The starting design was a 64-residue helical minibinder directed at a RiboL-PSP-HEPN domain-containing protein from Planctomycetia.

Target sequence: MSRIKAVEREYAAIRMGTDRLLGAVNEDPSLLDGRVSRRDIRTASANLEGTFLVRIFSELETALQHFIRASGLRRPGTTESLVNRVRARGHIPQAEADAVHRVREYRNVLVHDRANPAPVVTIRQATRALCTFLSLVQWLW

Starting binder sequence: MTFAEFLKANEPNVRLMMDDDREYDEFVAFTDRQVAATGGRSDGSRRAQFIRYLAEFRAEQAAR

Here is the predicted structure of the unmutated complex.
Amino acid sequence: MSRIKAVEREYAAIRMGTDRLLGAVNEDPSLLDGRVSRRDIRTASANLEGTFLVRIFSELETALQHFIRASGLRRPGTTESLVNRVRARGHIPQAEADAVHRVREYRNVLVHDRANPAPVVTIRQATRALCTFLSLVQWLW
Amino acid sequence: MTFAEFLKANEPNVRLMMDDDREYDEFVAFTDRQVAATGGRSDGSRRAQFIRYLAEFRAEQAAR
Repeated sequence: MSRIKAVEREYAAIRMGTDRLLGAVNEDPSLLDGRVSRRDIRTASANLEGTFLVRIFSELETALQHFIRASGLRRPGTTESLVNRVRARGHIPQAEADAVHRVREYRNVLVHDRANPAPVVTIRQATRALCTFLSLVQWLW
Repeated sequence: MTFAEFLKANEPNVRLMMDDDREYDEFVAFTDRQVAATGGRSDGSRRAQFIRYLAEFRAEQAAR
């Protein structure tokens, strides 16, 4: 659970570094030595939040799989079913599971290039939803 | 145990649900107001009370 917030902090650190690098290169292009272009930095910056959101969601999946296994239950075949099973077993309010599913749907857009886009989820929103769900699982169980 | 004592005993879990220390402090203050509004009465488990207050707190945030 603290692993999710740790990944968010890694994102924040790298975001700060890439923003500063982009600013420095805009003022002095000679800082680039030919291996990395300004375009590469912009592309990395644009993809950064989504990359880290996928990592954060993987931490949730791992935690829920461990919870299910420790409870003697068979892992459901989809992440959607996994979340629903854990919600039901933990008696977690549906609103909290719905928040996790909004993150799941957005993550699926990022990974699978889905034709039906989901509303954008920020890494802060994802961290809140996932940490709330996991903390309630551990507490209400 | 009082609701305030319940929150303190479970502080690490409650903090994980909050964005930062500011939000945690706001939540604690919110729950203190809710407890005061009921005259200190308890009508169920502390977990049920927590779930209700969390939902109310987040609904209030969304309305701002």

The binder's first and third helices lay against a largely nonpolar target patch around L136, W139 and L140. The end of its first helix met target K5, while binder D19, E23 and R58 approached target R128. All structures and outcomes described here were computed, not measured in a laboratory. Each candidate was made from, and compared with, the best design so far, called the parent.

## Candidate 1

The change was F to W at position 6, where the binder's first helix rested on target W139. In its presence, predicted binding appeared unaffected. W6 made the same contact, so the larger ring seemed to offer nothing extra, and F6 stayed.

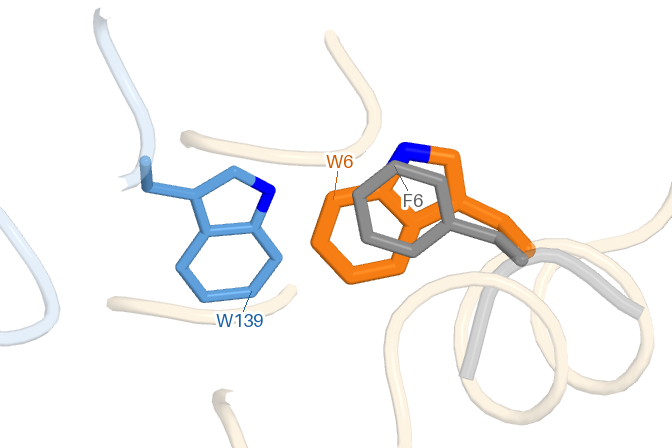
F to W at position 6 beside target W139, with the old side chain gray, the new one orange and the target blue. The close-ups each come from a single predicted structure, whose polar contacts are dashed; the text goes by what most predictions agree on, which may be fewer bonds.

## Candidate 2

R to N at position 15 altered a first-helix residue whose backbone hydrogen-bonded to target K5. Set against the parent, this variant was predicted to bind about equally well. N15 kept the bond, which did not involve its side chain, and the change was not retained.

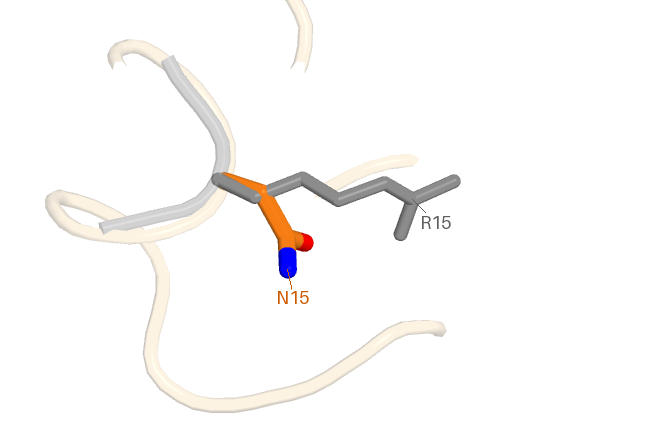
R to N at position 15, with no target residue near enough to draw.

## Candidate 3

E to F at position 23 replaced a second-helix residue that formed a salt bridge with target R128. This was expected to weaken binding greatly. No reliable binding arrangement emerged, probably because a neutral ring could not pair with the arginine's charge.

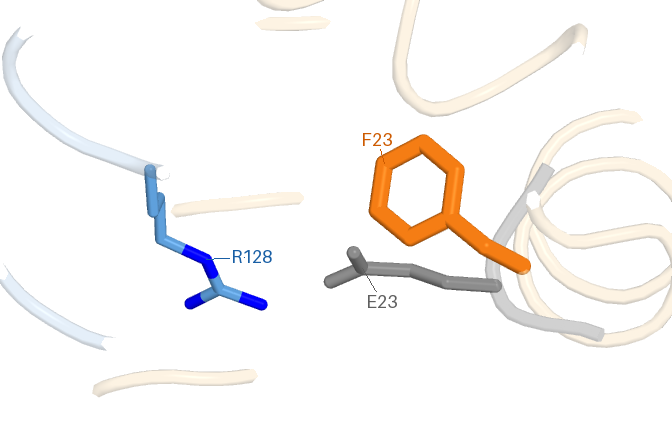
E to F at position 23 near target R128, with the variant laid onto the parent's pose.

## Candidate 4

I to R at position 51 altered a third-helix residue that lay against target P93 and L140. We read the prediction as a large loss for binding. R51 kept both contacts and hydrogen-bonded to the backbone of target H91, but that bond may not have repaid the cost of placing a charge among nonpolar groups.

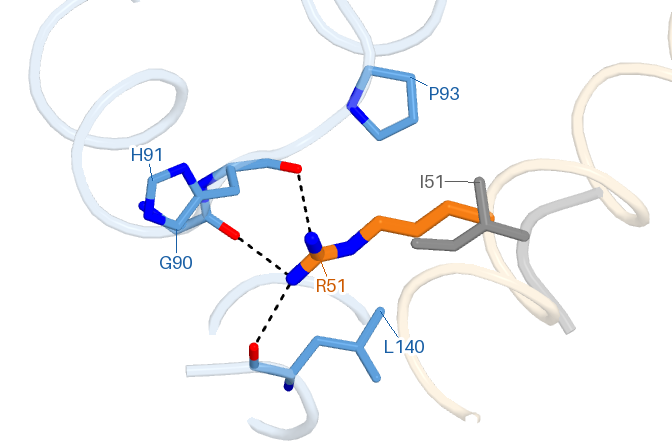
R in place of I at position 51, with target G90, H91, P93 and L140.

## Candidate 5

The change was M to Q at position 17, in the first helix, where methionine nestled among target T132, S135, L136 and W139. In our calculations, it was predicted to weaken binding severely. The binder could not be placed with confidence, suggesting that a polar amide suited this pocket poorly despite its similar length.

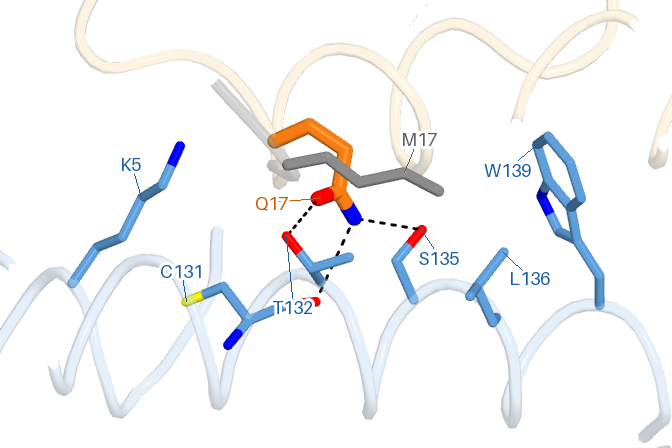
M to Q at position 17, with target T132, S135, L136 and W139.

## Candidate 6

M to E at position 17 put a negative charge into the same pocket. The model suggested that this left affinity far lower than before. The placement was again uncertain, plausibly because a carboxylate is costly to remove from water and set against leucine and tryptophan.

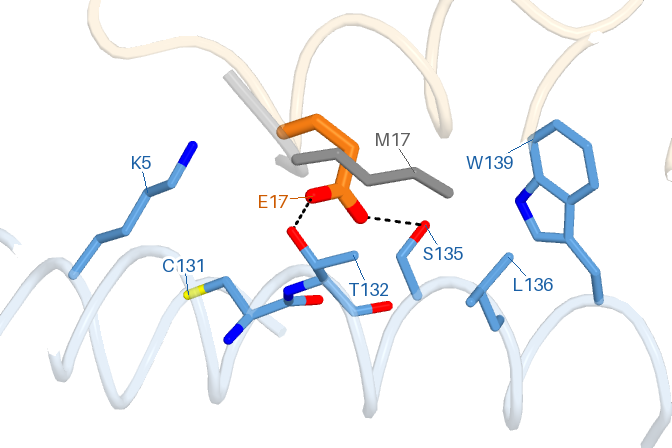
M to E at position 17, facing target T132, S135, L136 and W139.

## Candidate 7

R to L at position 58 replaced a third-helix residue that formed a salt bridge with target E96, hydrogen-bonded to T132, and lay against T132 and the like-charged R128. With this change, predicted binding appeared sharply diminished. No dependable pose was found. Leucine removed the close positive charge, but the polar interactions it could not make probably mattered more.

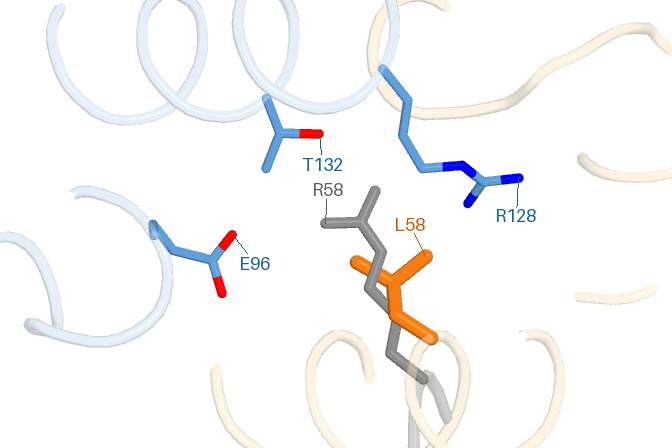
R to L at position 58, near target E96, R128 and T132.

## Candidate 8

This candidate combined M to V at position 17 with R to H at position 47. M17 had filled its pocket, while R47, in the third helix, had touched target L140 and hydrogen-bonded to the backbone of W139. The variant was predicted to be a weaker binder than the parent.

V17 reached only T132, and H47 lay against W139 and L140 without the hydrogen bond. Binder L16 gained contact with target C131 and S135, and binder I51 with L136. An underfilled pocket was a plausible cause, but the two changes could not be separated.

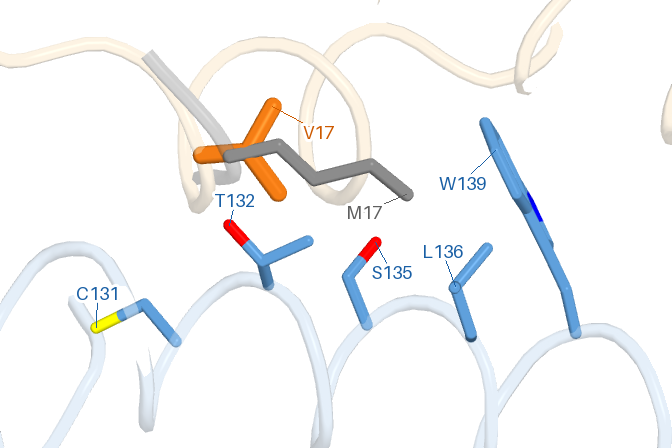
M to V at position 17, with target T132, S135, L136 and W139.

## Candidate 9

I to V at position 51 shortened the side chain touching target P93 and L140. This was expected to leave binding much as it was. V51 met only P93, suggesting that the L140 contact was dispensable here, and I51 stayed.

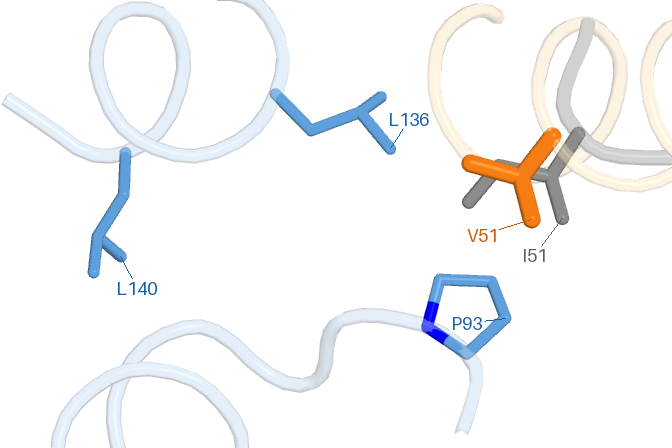
I to V at position 51, beside target P93, L136 and L140.

## Candidate 10

R to Y at position 58 exchanged the arginine contacting target E96, R128 and T132 for an aromatic residue. In our reading, this was a major predicted loss for binding. No convincing complex formed in the model. Tyrosine can donate a hydrogen bond, but it presumably lacked the charge or flexibility needed here.

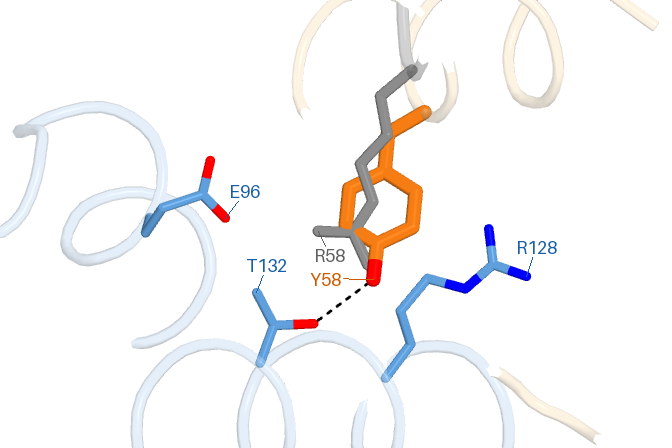
R to Y at position 58, with target E96, R128 and T132.

## Candidate 11

D to Y at position 19 altered a loop residue that formed a salt bridge with target R128, lay against R124 and bonded to it through the binder's backbone. The change was predicted to weaken binding. Y19 still touched R124 and both touched and hydrogen-bonded to target E8, while binder V14 lost contact with W139. The new bond apparently did not make up for the lost charge pair and backbone bond.

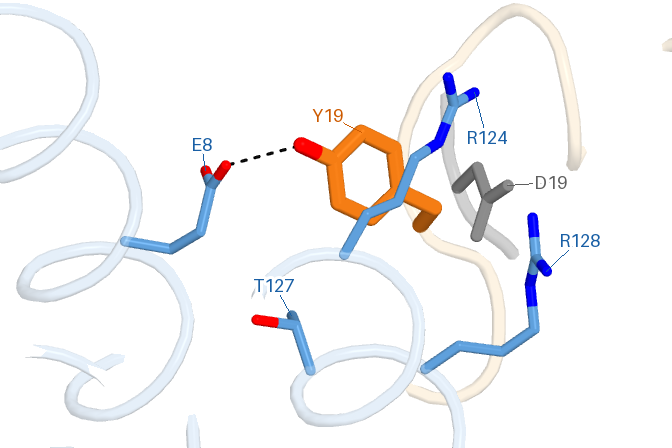
D to Y at position 19, among target E8, R124, T127 and R128.

## Candidate 12

D to P at position 43 was paired with I to L at position 51. D43, in a loop, had no consistent target contact, and I51 touched target P93 and L140. The model suggested that the pair left affinity higher than before, and both were carried forward.

P43 likewise made no lasting contact, while L51 kept P93 and traded L140 for L136. Proline may have stiffened the loop, or leucine may have fitted better, but neither was tested alone.

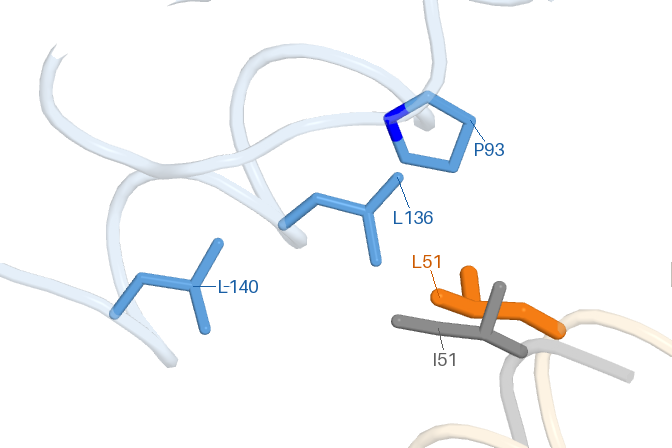
I to L at position 51, with target P93, L136 and L140.

## Candidate 13

M to Y at position 17 introduced a ring where methionine met target T132, S135, L136 and W139. In its presence, predicted binding appeared greatly diminished. The binder took a different pose, with Y17 against target P93 and L140 and hydrogen-bonded to the backbone of H91. The original pocket probably could not accommodate the rigid ring.

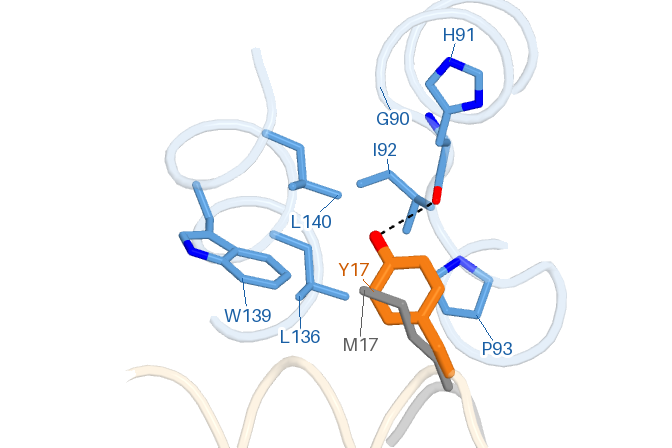
M to Y at position 17 near target H91, P93 and L140, with the old binder laid onto the new pose.

## Candidate 14

R to D at position 15 reversed the charge of the residue whose backbone bonded to target K5. Relative to the parent, this variant was a weaker binder in the prediction. D15 kept that bond, although binder R47 lost one to the backbone of target G90. The local contacts did not explain why aspartate fared poorly when asparagine had been tolerated in the earlier parent.

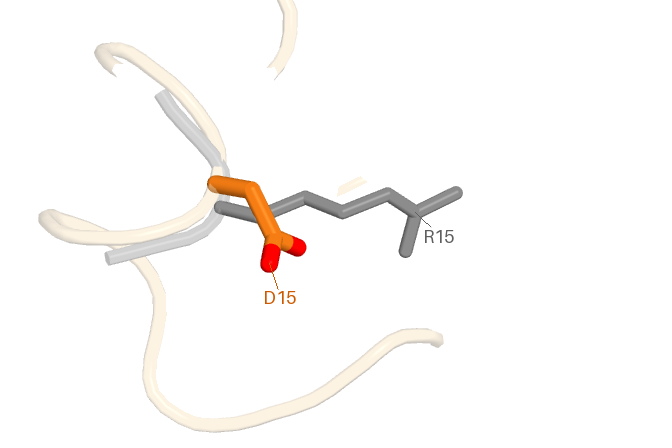
R to D at position 15, with no target residue within drawing range.

## Candidate 15

F to L at position 6 reduced the side chain resting on target W139. This was expected to improve binding, and it entered the parent.

L6 only grazed W139. Binder L16 gained contact with target C131 and S135, binder R47 shifted from L140 to W141, and binder N10 lost its hydrogen bond to W139. As tryptophan had brought no benefit, the smaller residue may have helped by letting the binder settle differently.

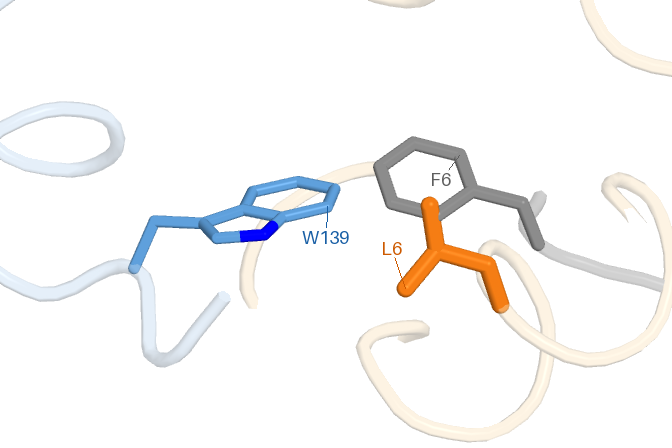
F to L at position 6, next to target W139.

## Candidate 16

The change was R to F at position 47, where arginine now touched target W141 and hydrogen-bonded to the backbones of G90 and H91. We read it as a predicted gain for binding, and it was kept.

F47 lay against target L136, W139 and L140. Binder N10 regained its bond to W139, and binder N13 added one to the backbone of S135. Binder F50 lost contact with W141, and L51 with P93 and L136. Covering the nonpolar patch with a ring likely outweighed these losses.

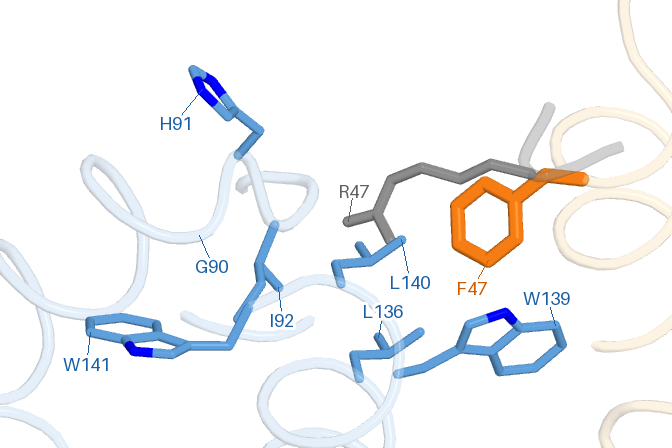
R to F at position 47, with target G90, H91, L136, W139, L140 and W141.

## Candidate 17

L to I at position 16 accompanied F to L at position 47. L16 had touched target K5, C131 and S135, with a backbone bond to K5, while F47 covered L136, W139 and L140. Together, the changes were predicted to weaken binding substantially.

I16 kept the backbone bond but no longer packed against K5, and L47 missed L136. Binder N13 lost its bond to the S135 backbone and binder R58 its bond to T132, although L51 regained P93. A looser fit at either position could have been responsible.

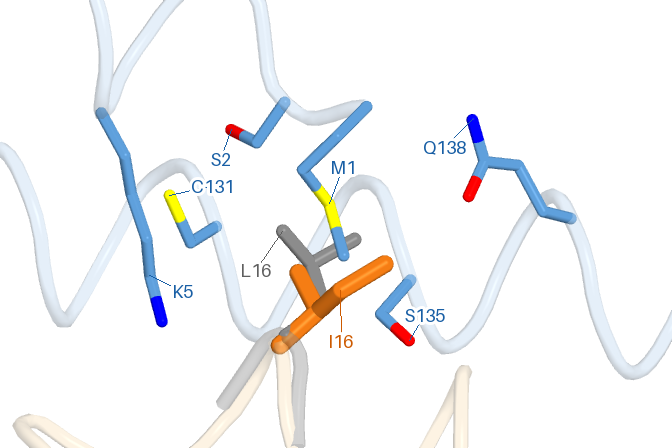
L to I at position 16, with target K5, C131 and S135.

## Candidate 18

R to M at position 58 replaced an arginine that, in this parent, lay against target R128 and hydrogen-bonded to T132. The model suggested that this left affinity much lower. M58 kept only the R128 contact, while binder L51 regained P93. With the E96 salt bridge already absent, the result pointed to the T132 bond as an important contribution.

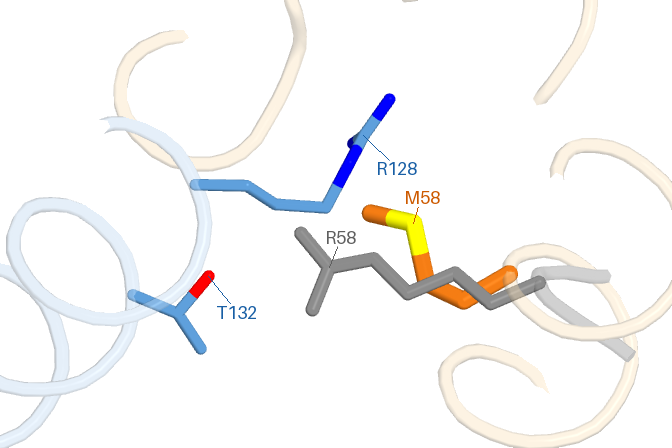
R to M at position 58, beside target R128 and T132.

## Final design and target preferences

Candidate 16 was the best design overall, carrying L6, P43, F47 and L51. It was predicted to bind far better than the start, with a confidently modelled interface.

Final binder sequence: MTFAELLKANEPNVRLMMDDDREYDEFVAFTDRQVAATGGRSPGSRFAQFLRYLAEFRAEQAAR

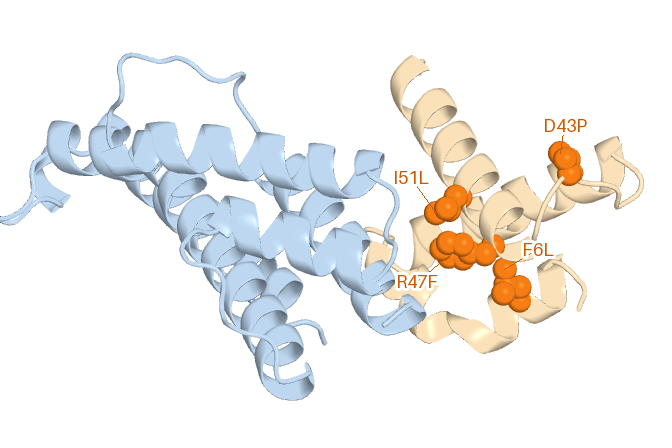
The final complex, with the target pale blue, the binder pale orange and side chains differing from the start as orange spheres.

The predictions favored nonpolar coverage of target L136, W139 and L140. On the binder, this meant flexible methionine at 17 and phenylalanine at 47, supported by V14 and F50. Leucine was preferred to an aromatic at 6. Position 51 tolerated aliphatic residues, although L51, retained together with P43, ended without a steady target contact.

Around this core, the favored design kept acidic D19 and E23 facing target R124 and R128, and R58 bonded to T132. Binder N10 and N13 hydrogen-bonded to W139 and S135, L16 lay against K5, C131 and S135, and the backbones of binder residues 15, 16 and 18 held target K5.

The predictions disfavored polar or aromatic residues at 17, arginine at 51, aspartate at 15, aromatics in place of the acids at 19 and 23, and every replacement tried for R58.